Side-chain requirements of a nanobody against a putative transcriptional regulator

The nanobody covers a patch on a putative transcriptional regulator where several helices and their adjoining loops come together. The patch combines nonpolar side chains with charged groups and exposed backbone. All structures described here, and every gain, loss or absence of change in binding, are computational estimates rather than measurements.

Target sequence: MIIKTKIKEYRAKTNMKQEELAALVGVRRETIGHLENGKYNPSLKLAFDIAKVFNTTVDDMFQIIDD

Starting nanobody: EVQLVESGGGLVQAGGFLRLSCELRGSTVSGYAMAWFRQAPGKEREFVAGMGNITYYAEFVKGRFTISRDNAKSTVYLQMSSLKPEDTAIYFCARANLNILSLSRSYYAYWGRGTQVTVSS

Modelled complex:
């Protein structure tokens, strides 16, 4: 199971750096980096917080890829 | 043709308060992220507070500032309290093209000319 994210795409659309998103959701910048690189599965709360920042849904932001 | 006009700046003693206003002409405030930025001499313009799909305040405000809006008047406010000399800056109002809030100044499409806030010790 792999979780693909649209975090990079949404950050680009809003000209947002990783550290700025991290500040908005209350995590370290490195956590955002790990999420974007597929090295970290977010908690349910973090997933909802990120989706909320970008005015979208968890299932739009995070997609499970079969393997 | 979209114009943002800030007002309400001035000279105030440390510990005091001011209310900044930003009137949008040629645009509504509803449906767009709105933000206040500030720029002290020799420094880069930095995010202060914003509202859109979410509301967010920079850490340095620490509950001292409140952003609000009046959709009927197409106006955004920044209520500033417990002002410190470090708050001295030109304060700018900005409007994005989307209702998504961003901390990045380059995201914002329309800017006011700014209003000076000076806090004396």
């Amino acid at each position: 199971m792999i979780i693909k994210t649209k975090i990079k795409e949404y950050r680009a659309k809003t000209n947002m750096k990783q550290e700025e998103l991290a500040a908005l959701v209350g995590v370290r910048r490195e956590t955002i980096g790990h999420l974007e690189n597929g090295k970290y599965n977010p908690s349910l709360k973090l997933a909802f917080d990120i989706a909320k920042v970008f005015n979208t849904t968890v299932d739009d932001m995070f997609q499970i890829i079969d393997d | 043709e979209v114009q943002l006009v800030e007002s309400g700046g001035g000279l105030v003693q440390a510990g005091g308060f001011l209310r900044l206003s930003c009137e949008l002409r040629g645009s509504t405030v509803s449906g767009y992220a709105m933000a206040w930025f500030r720029q002290a001499p020799g420094k880069e313009r930095e995010f202060v507070a914003g509202m859109g799909n979410i509301t967010y305040y920079a850490e340095f405000v620490k509950g001292r500032f409140t952003i609000s809006r009046d959709n009927a008047k197409s106006t955004v406010y920044l209520q500033m309290s417990s002002l410190k000399p470090e708050d001295t800056a030109i304060y700018f109002c900005a409007r994005a093209n989307l209702n998504i809030l961003s901390l990045s100044r380059s995201y914002y499409a329309y800017w006011g000319r700014g209003t000076q806030v000076t806090v004396s010790s």

Residues are numbered sequentially along each chain, without an antibody numbering scheme. In the starting model, the nanobody's CDR2 loop (N53, I54 and Y56) meets target residues A23, L24, K52, V53 and N55. Its CDR3 loop lies against the target's K13, T14, N15, E20, L24 and F54. Every edit is to the nanobody, and each variant is built on and compared with the incumbent, the best design up to that point.

Variant 1. For Y56T, the model predicts greatly impaired binding. In the starting design, this CDR2 tyrosine rests on the target's A23 and L24, two nonpolar helix residues. With threonine, no reliable bound arrangement emerges. A short, branched side chain probably cannot cover the surface that the ring spans, and the starting design remains the incumbent.

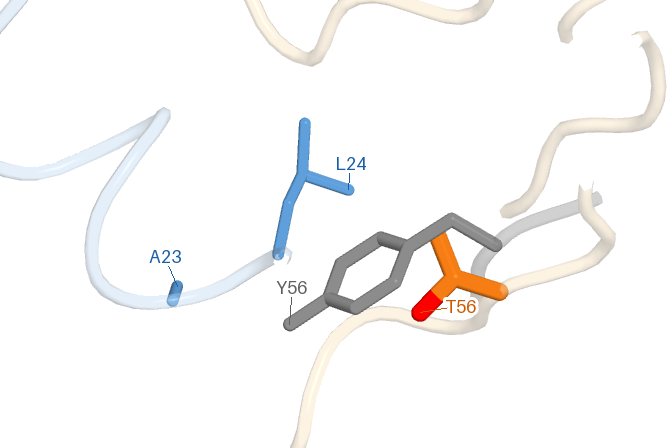
Y56T beside target A23 and L24, with the old side chain in gray, the new one in orange and target residues in blue. The close-ups each come from a single predicted structure, whose polar contacts are dashed; a bond that most other predictions lack is treated as absent in the text.

Variant 2. The CDR3 pair N99I and S102R is flagged for a predicted loss of affinity. N99 has no persistent contact with the target, whereas S102 lies against target T14 and hydrogen-bonds to its backbone. The variant cannot be placed on the target with confidence, so its new contacts are unknown. Neither edit can be blamed individually, and the pair is set aside.

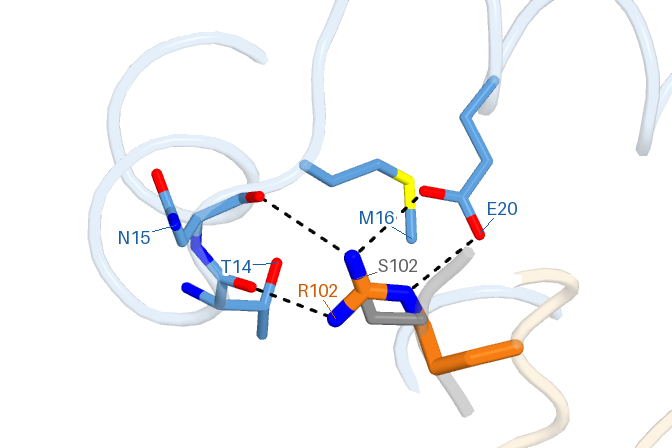
S102R with target residues T14, N15, M16 and E20.

Variant 3. Introduced into the incumbent together, Y56F, L98I, S102R and R105S produce a predicted gain in binding. The arginine at 102 hydrogen-bonds to the backbone of target T14 and N15, lies along M16 and forms a salt bridge with E20. Nearby, the nanobody's L103 backbone gains a hydrogen bond to E20, and its Y107 gains hydrogen bonds to N15. F56 keeps the ring contact with target A23 and L24, I98 gives up the leucine's contact with target K13, and position 105 makes no lasting contact before or after. The nanobody's I100 also loses its packing against T14 and F54, as does its N53 against N55. The new polar network is a plausible source of the gain, although no edit is isolated here. All four are carried forward.

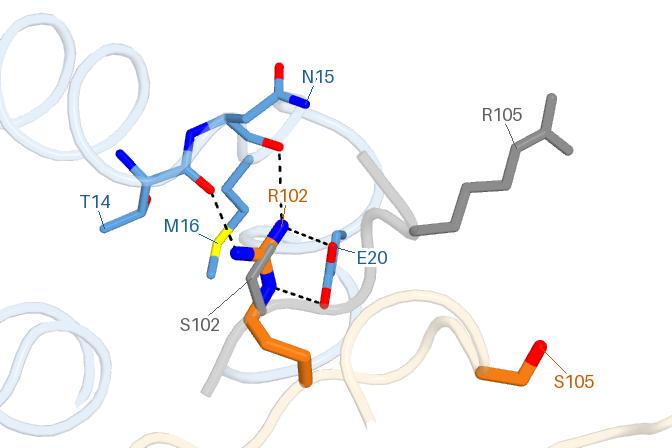
S102R and R105S with target residues T14, N15, M16 and E20.

Variant 4. If we introduce N53D and F56Y, the model shows much looser binding. The nanobody's N53 hydrogen-bonds to the backbone of target K52 and V53, at the end of a helix, and the variant has no dependable pose. Aspartate lacks the amide that can donate to backbone carbonyls and would bring a negative charge near them. That is a reasonable suspicion, but the restored tyrosine over target A23 and L24 may also contribute. Neither edit is kept.

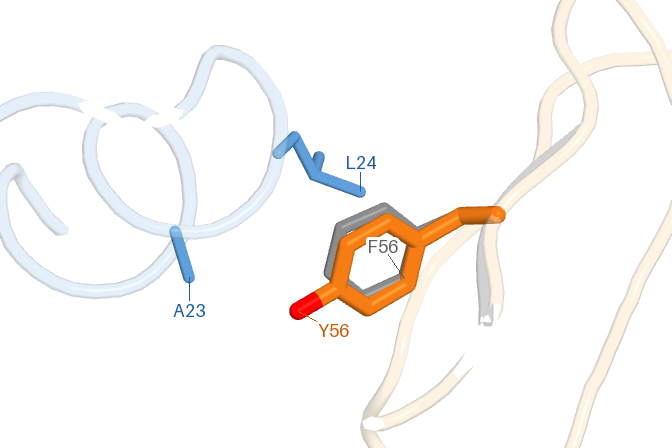
F56Y near target A23 and L24, with the variant laid onto the earlier design's pose.

Variant 5. If F56L and I100T are introduced, binding is expected to weaken sharply. The first edit removes the ring from target A23 and L24, and the second puts a smaller, polar residue where CDR3 only grazes target V53 and N55. The model finds no convincing complex. The result agrees with a preference for an aromatic residue at 56, though the threonine's share is unknown, and the incumbent stands.

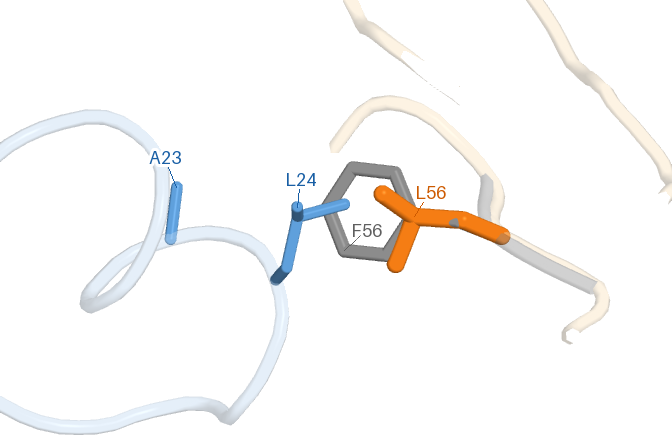
F56L near target A23 and L24, superimposed on the pose of the earlier design.

Variant 6. For N53I, F56Y, L101P and R102S together, the computed result is severely impaired binding. Isoleucine cannot make N53's side-chain hydrogen bonds to the target backbone, and serine cannot span the arginine's contacts from target T14 to E20. Proline constrains CDR3 at a position that lightly brushes target L24, while tyrosine adds a hydroxyl to the ring at 56. With so many changes and no trustworthy pose, the loss cannot be apportioned. All four are discarded.

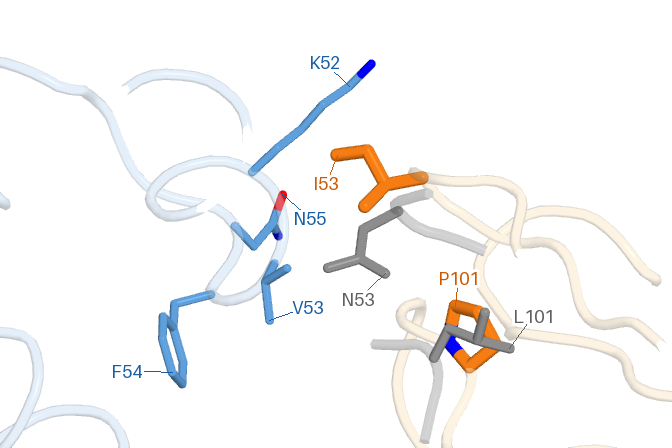
N53I and L101P, laid onto the earlier design's pose, with target K52, V53, F54 and N55.

Variant 7. R102I is flagged for a large predicted drop in affinity. Isoleucine has neither the charge to pair with target E20 nor side-chain donors for the backbone of T14 and N15, and the variant does not settle into a credible pose. Because this is a single edit, the loss belongs to position 102. Nonpolar bulk near target M16 appears to be a poor substitute for the polar contacts, so arginine stays.

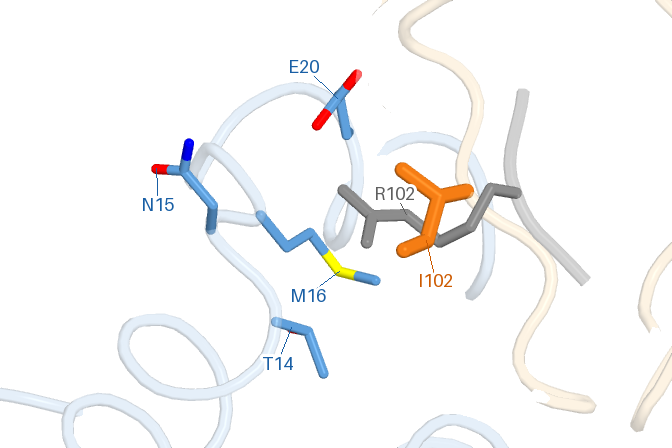
R102I with target residues T14, N15, M16 and E20.

Variant 8. Added to the incumbent, A96S and N99I produce a computed gain in binding. Position 96, at the base of CDR3, has no lasting target contact as either residue. I99 just reaches target N55, where the asparagine made no regular contact, and the nanobody's N53 regains its packing against that same residue. These small changes explain little, and an effect on loop shape is possible. Both edits are carried forward. The incumbent now contains both edits of variant 2, which shows how much their effect depends on the surrounding sequence.

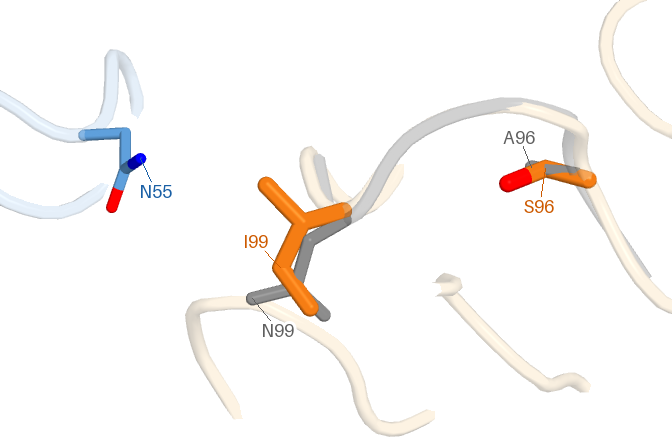
N99I and A96S with target residue N55.

Variant 9. If we introduce R102S, we see looser binding in the prediction. Serine hydrogen-bonds to target E20, but the salt bridge, the packing on M16 and the bonds to the T14 and N15 backbone disappear. The nanobody's Y107 also loses its bond to the N15 backbone. Added packing by I99 on target N55, and by I100 on T14 and F54, evidently does not compensate. This reversion isolates the advantage of arginine over serine in the present background, and R102 is retained.

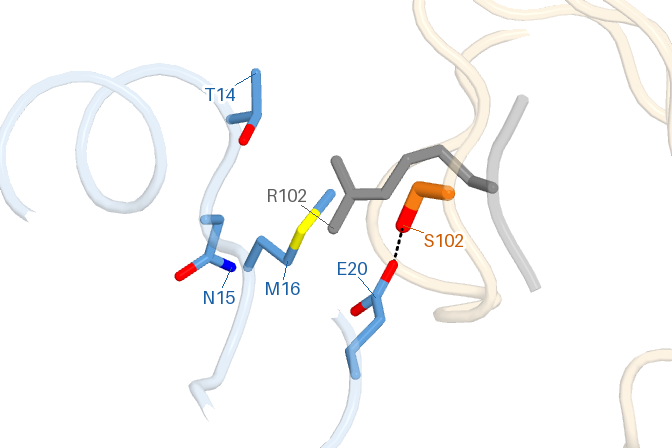
R102S with target residues T14, N15, M16 and E20.

Variant 10. If R102K and Y107P enter the nanobody, binding is predicted to weaken. Lysine reproduces the arginine's contacts, including the backbone bonds to target T14 and N15 and the salt bridge with E20, and the nanobody's I100 gains packing on T14 and F54. Proline, however, loses the tyrosine's hydrogen bond to the N15 backbone and may distort CDR3. The contacts point toward position 107, but lysine is not tested alone and cannot be declared equivalent to arginine. The incumbent is unchanged.

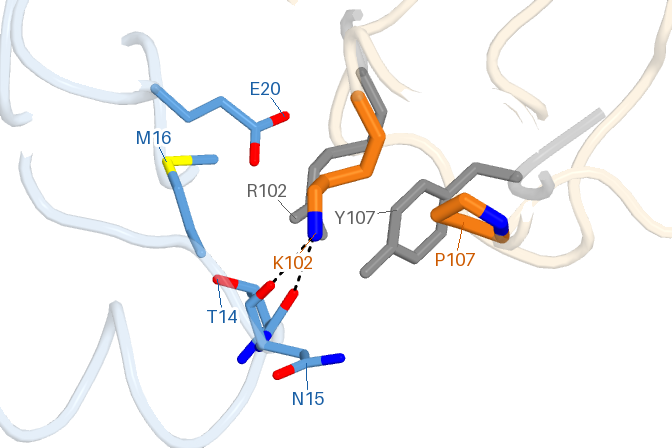
R102K and Y107P with target residues T14, N15, M16 and E20.

Variant 11. For the combination F56M, I100A, R102Y and L103I, the model reports greatly impaired binding. The edits remove the ring on target A23 and L24, shorten a side chain resting on N55, and abolish the charge that pairs with E20. They also alter the branching of L103, which lies against target E20 and L24. No well-defined complex results, so any of these could matter, and none is adopted.

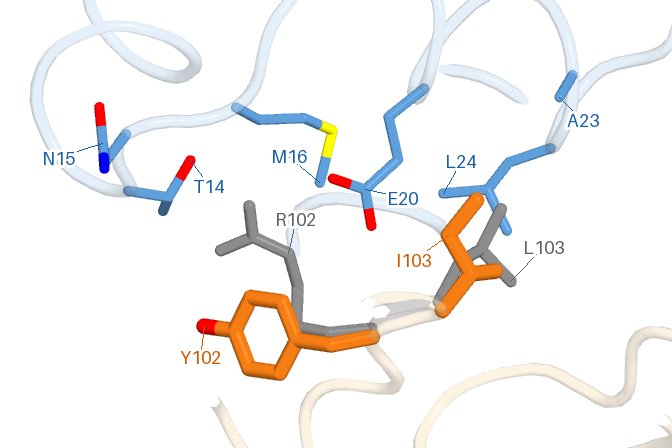
R102Y and L103I, laid onto the earlier design's pose, with target T14, N15, M16, E20, A23 and L24.

Variant 12. G52A is flagged for a predicted affinity gain. Neither glycine nor alanine at this CDR2 position makes sustained contact with the target, but the neighbors shift. The nanobody's N53 now packs against target K52 and hydrogen-bonds to N55, giving up its bond to the V53 backbone and its packing on N55. The nanobody's I54 gains contact with target L24. Alanine allows fewer backbone conformations than glycine, so it may hold the loop in a more favorable shape. The edit joins the incumbent.

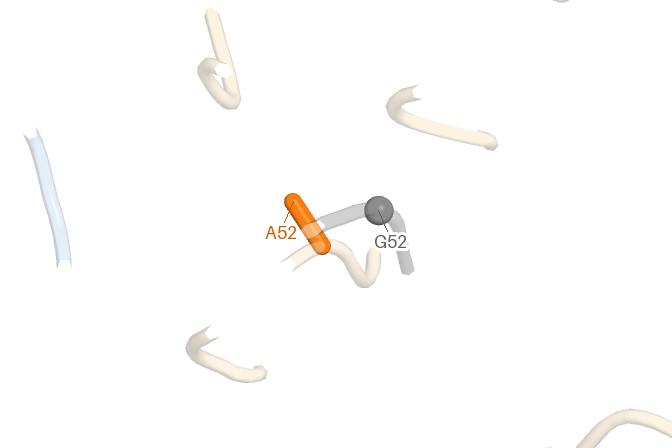
G52A, with no target residue close enough to be drawn.

Variant 13. Introduced into the incumbent, R102F and Y107I produce a large computed loss in binding. Phenylalanine lies against target T14, M16 and E20 but offers no side-chain hydrogen bond or salt bridge, and isoleucine loses both of the tyrosine's bonds to N15. The nanobody's S104 backbone gains a bond to E20, while its N53 loses hold of target K52. Covering this polar region seems insufficient without satisfying its hydrogen-bonding groups, although the two edits are not separated. Both are rejected.

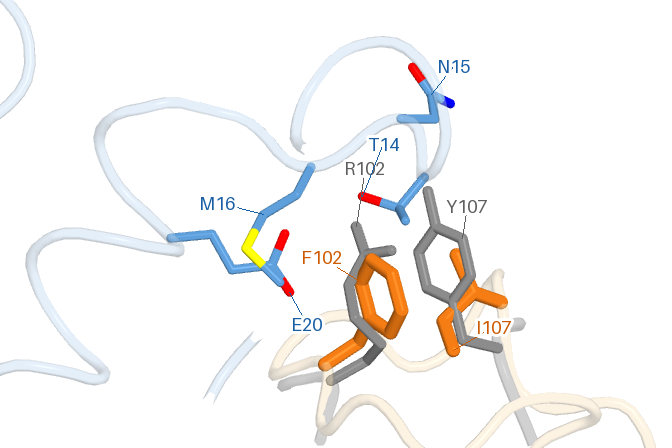
R102F and Y107I with target residues T14, N15, M16 and E20.

Variant 14. If we introduce N53H, I100V, L103Y and Y107L, the prediction is much looser binding. Histidine replaces the amide that bonds to target K52 and N55, and valine shortens the side chain touching F54. Tyrosine brings a larger group against target E20 and L24, and leucine removes the hydroxyl available to N15. The model cannot position this variant reliably, which leaves the individual effects unresolved. The incumbent holds.

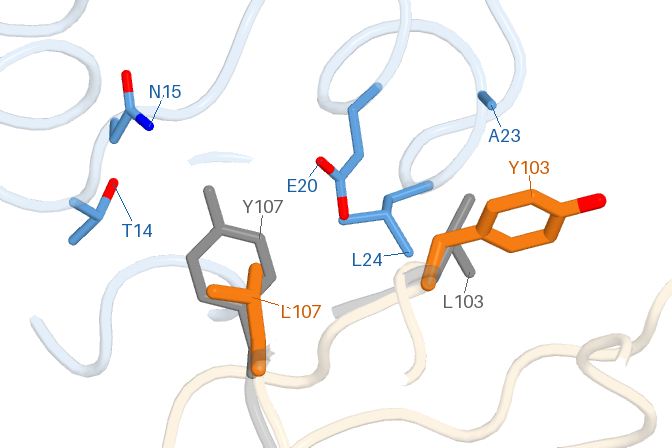
L103Y and Y107L, laid onto the earlier design's pose, with target T14, N15, E20, A23 and L24.

Variant 15. If I100L is introduced, binding is expected to weaken. Leucine keeps the isoleucine's contact with target F54 and adds one with T14, so the contacts do not account for the loss. Isoleucine branches closer to the backbone, which may suit the local packing or the shape of CDR3 better. It is retained.

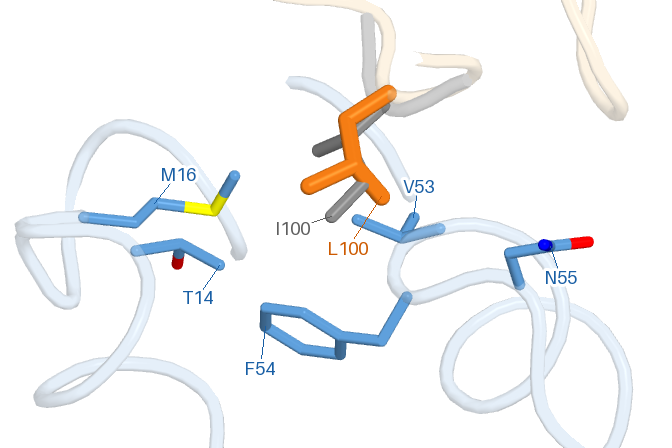
I100L with target residues T14, M16, V53, F54 and N55.

Variant 16. For F56Y with I99P, the model indicates impaired binding. Tyrosine still covers target A23 and L24, and proline still rests on N55, but the nanobody's N53 loses its hydrogen bond to the backbone of target K52. The extra hydroxyl or the constrained CDR3 backbone could shift the fit slightly, and this variant cannot distinguish between them. F56 and I99 remain.

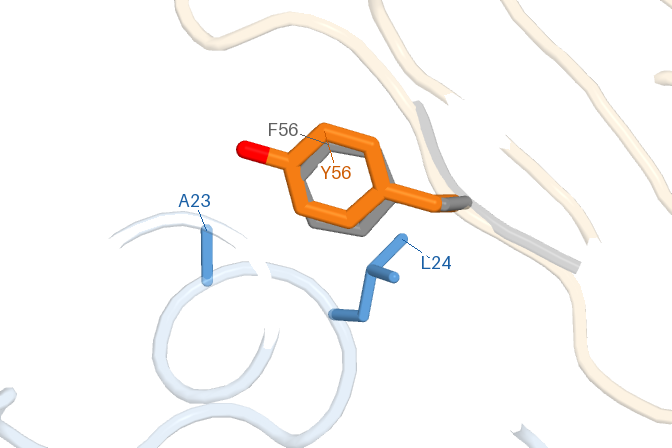
F56Y with target residues A23 and L24.

Variant 17. R102P is flagged for a steep predicted loss of affinity. Proline cannot supply the arginine's bonds to target T14 and N15 or its salt bridge with E20, and it restricts the loop backbone as well. No secure pose is found. As with isoleucine, the loss plausibly reflects a nonpolar residue at a site that rewards polar contacts, and the edit is dropped.

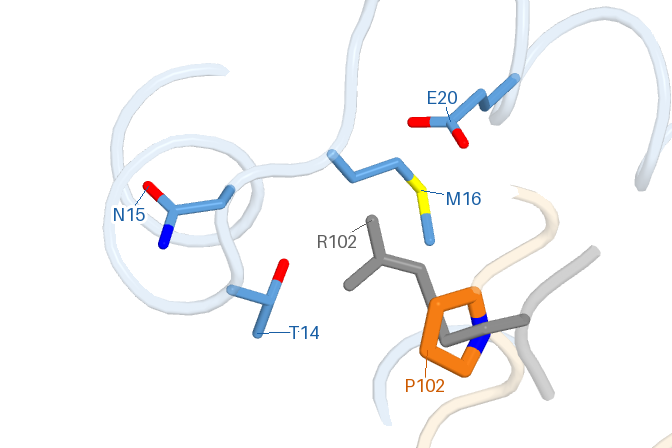
R102P with target residues T14, N15, M16 and E20.

The best design overall is variant 12, which carries G52A, Y56F, A96S, L98I, N99I, S102R and R105S. Its interface is modelled with confidence, and it is predicted to bind far better than the starting nanobody.

Final nanobody: EVQLVESGGGLVQAGGFLRLSCELRGSTVSGYAMAWFRQAPGKEREFVAGMANITFYAEFVKGRFTISRDNAKSTVYLQMSSLKPEDTAIYFCARSNIIILRLSSSYYAYWGRGTQVTVSS

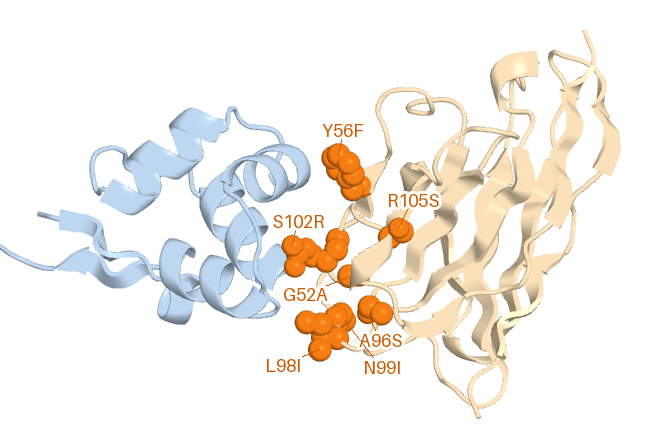
The whole final complex, with the target in pale blue, the nanobody in pale orange and the side chains that differ from the start as orange spheres.

The predictions favor a binder that meets the target's T14, N15, M16 and E20 with a long, positively charged hydrogen-bond donor. Arginine at nanobody position 102 has the strongest support, since serine, isoleucine and proline each do worse as single edits. Y107 and the L103 backbone extend this network to target N15 and E20. The target's nonpolar A23 and L24 appear to prefer an aromatic ring at position 56, with the nanobody's I54, L101 and L103 also gathered around L24. Near target K52 to N55, the favored design has asparagine at 53 and isoleucines at 99 and 100, with alanine at 52 probably shaping CDR2 from outside the interface.

The predictions argue against nonpolar residues at 102, nonaromatic residues at 56, leucine at 100, prolines in CDR3 and replacement of N53 or Y107. The warnings about 53 and 107 are less certain, because those positions change only alongside others.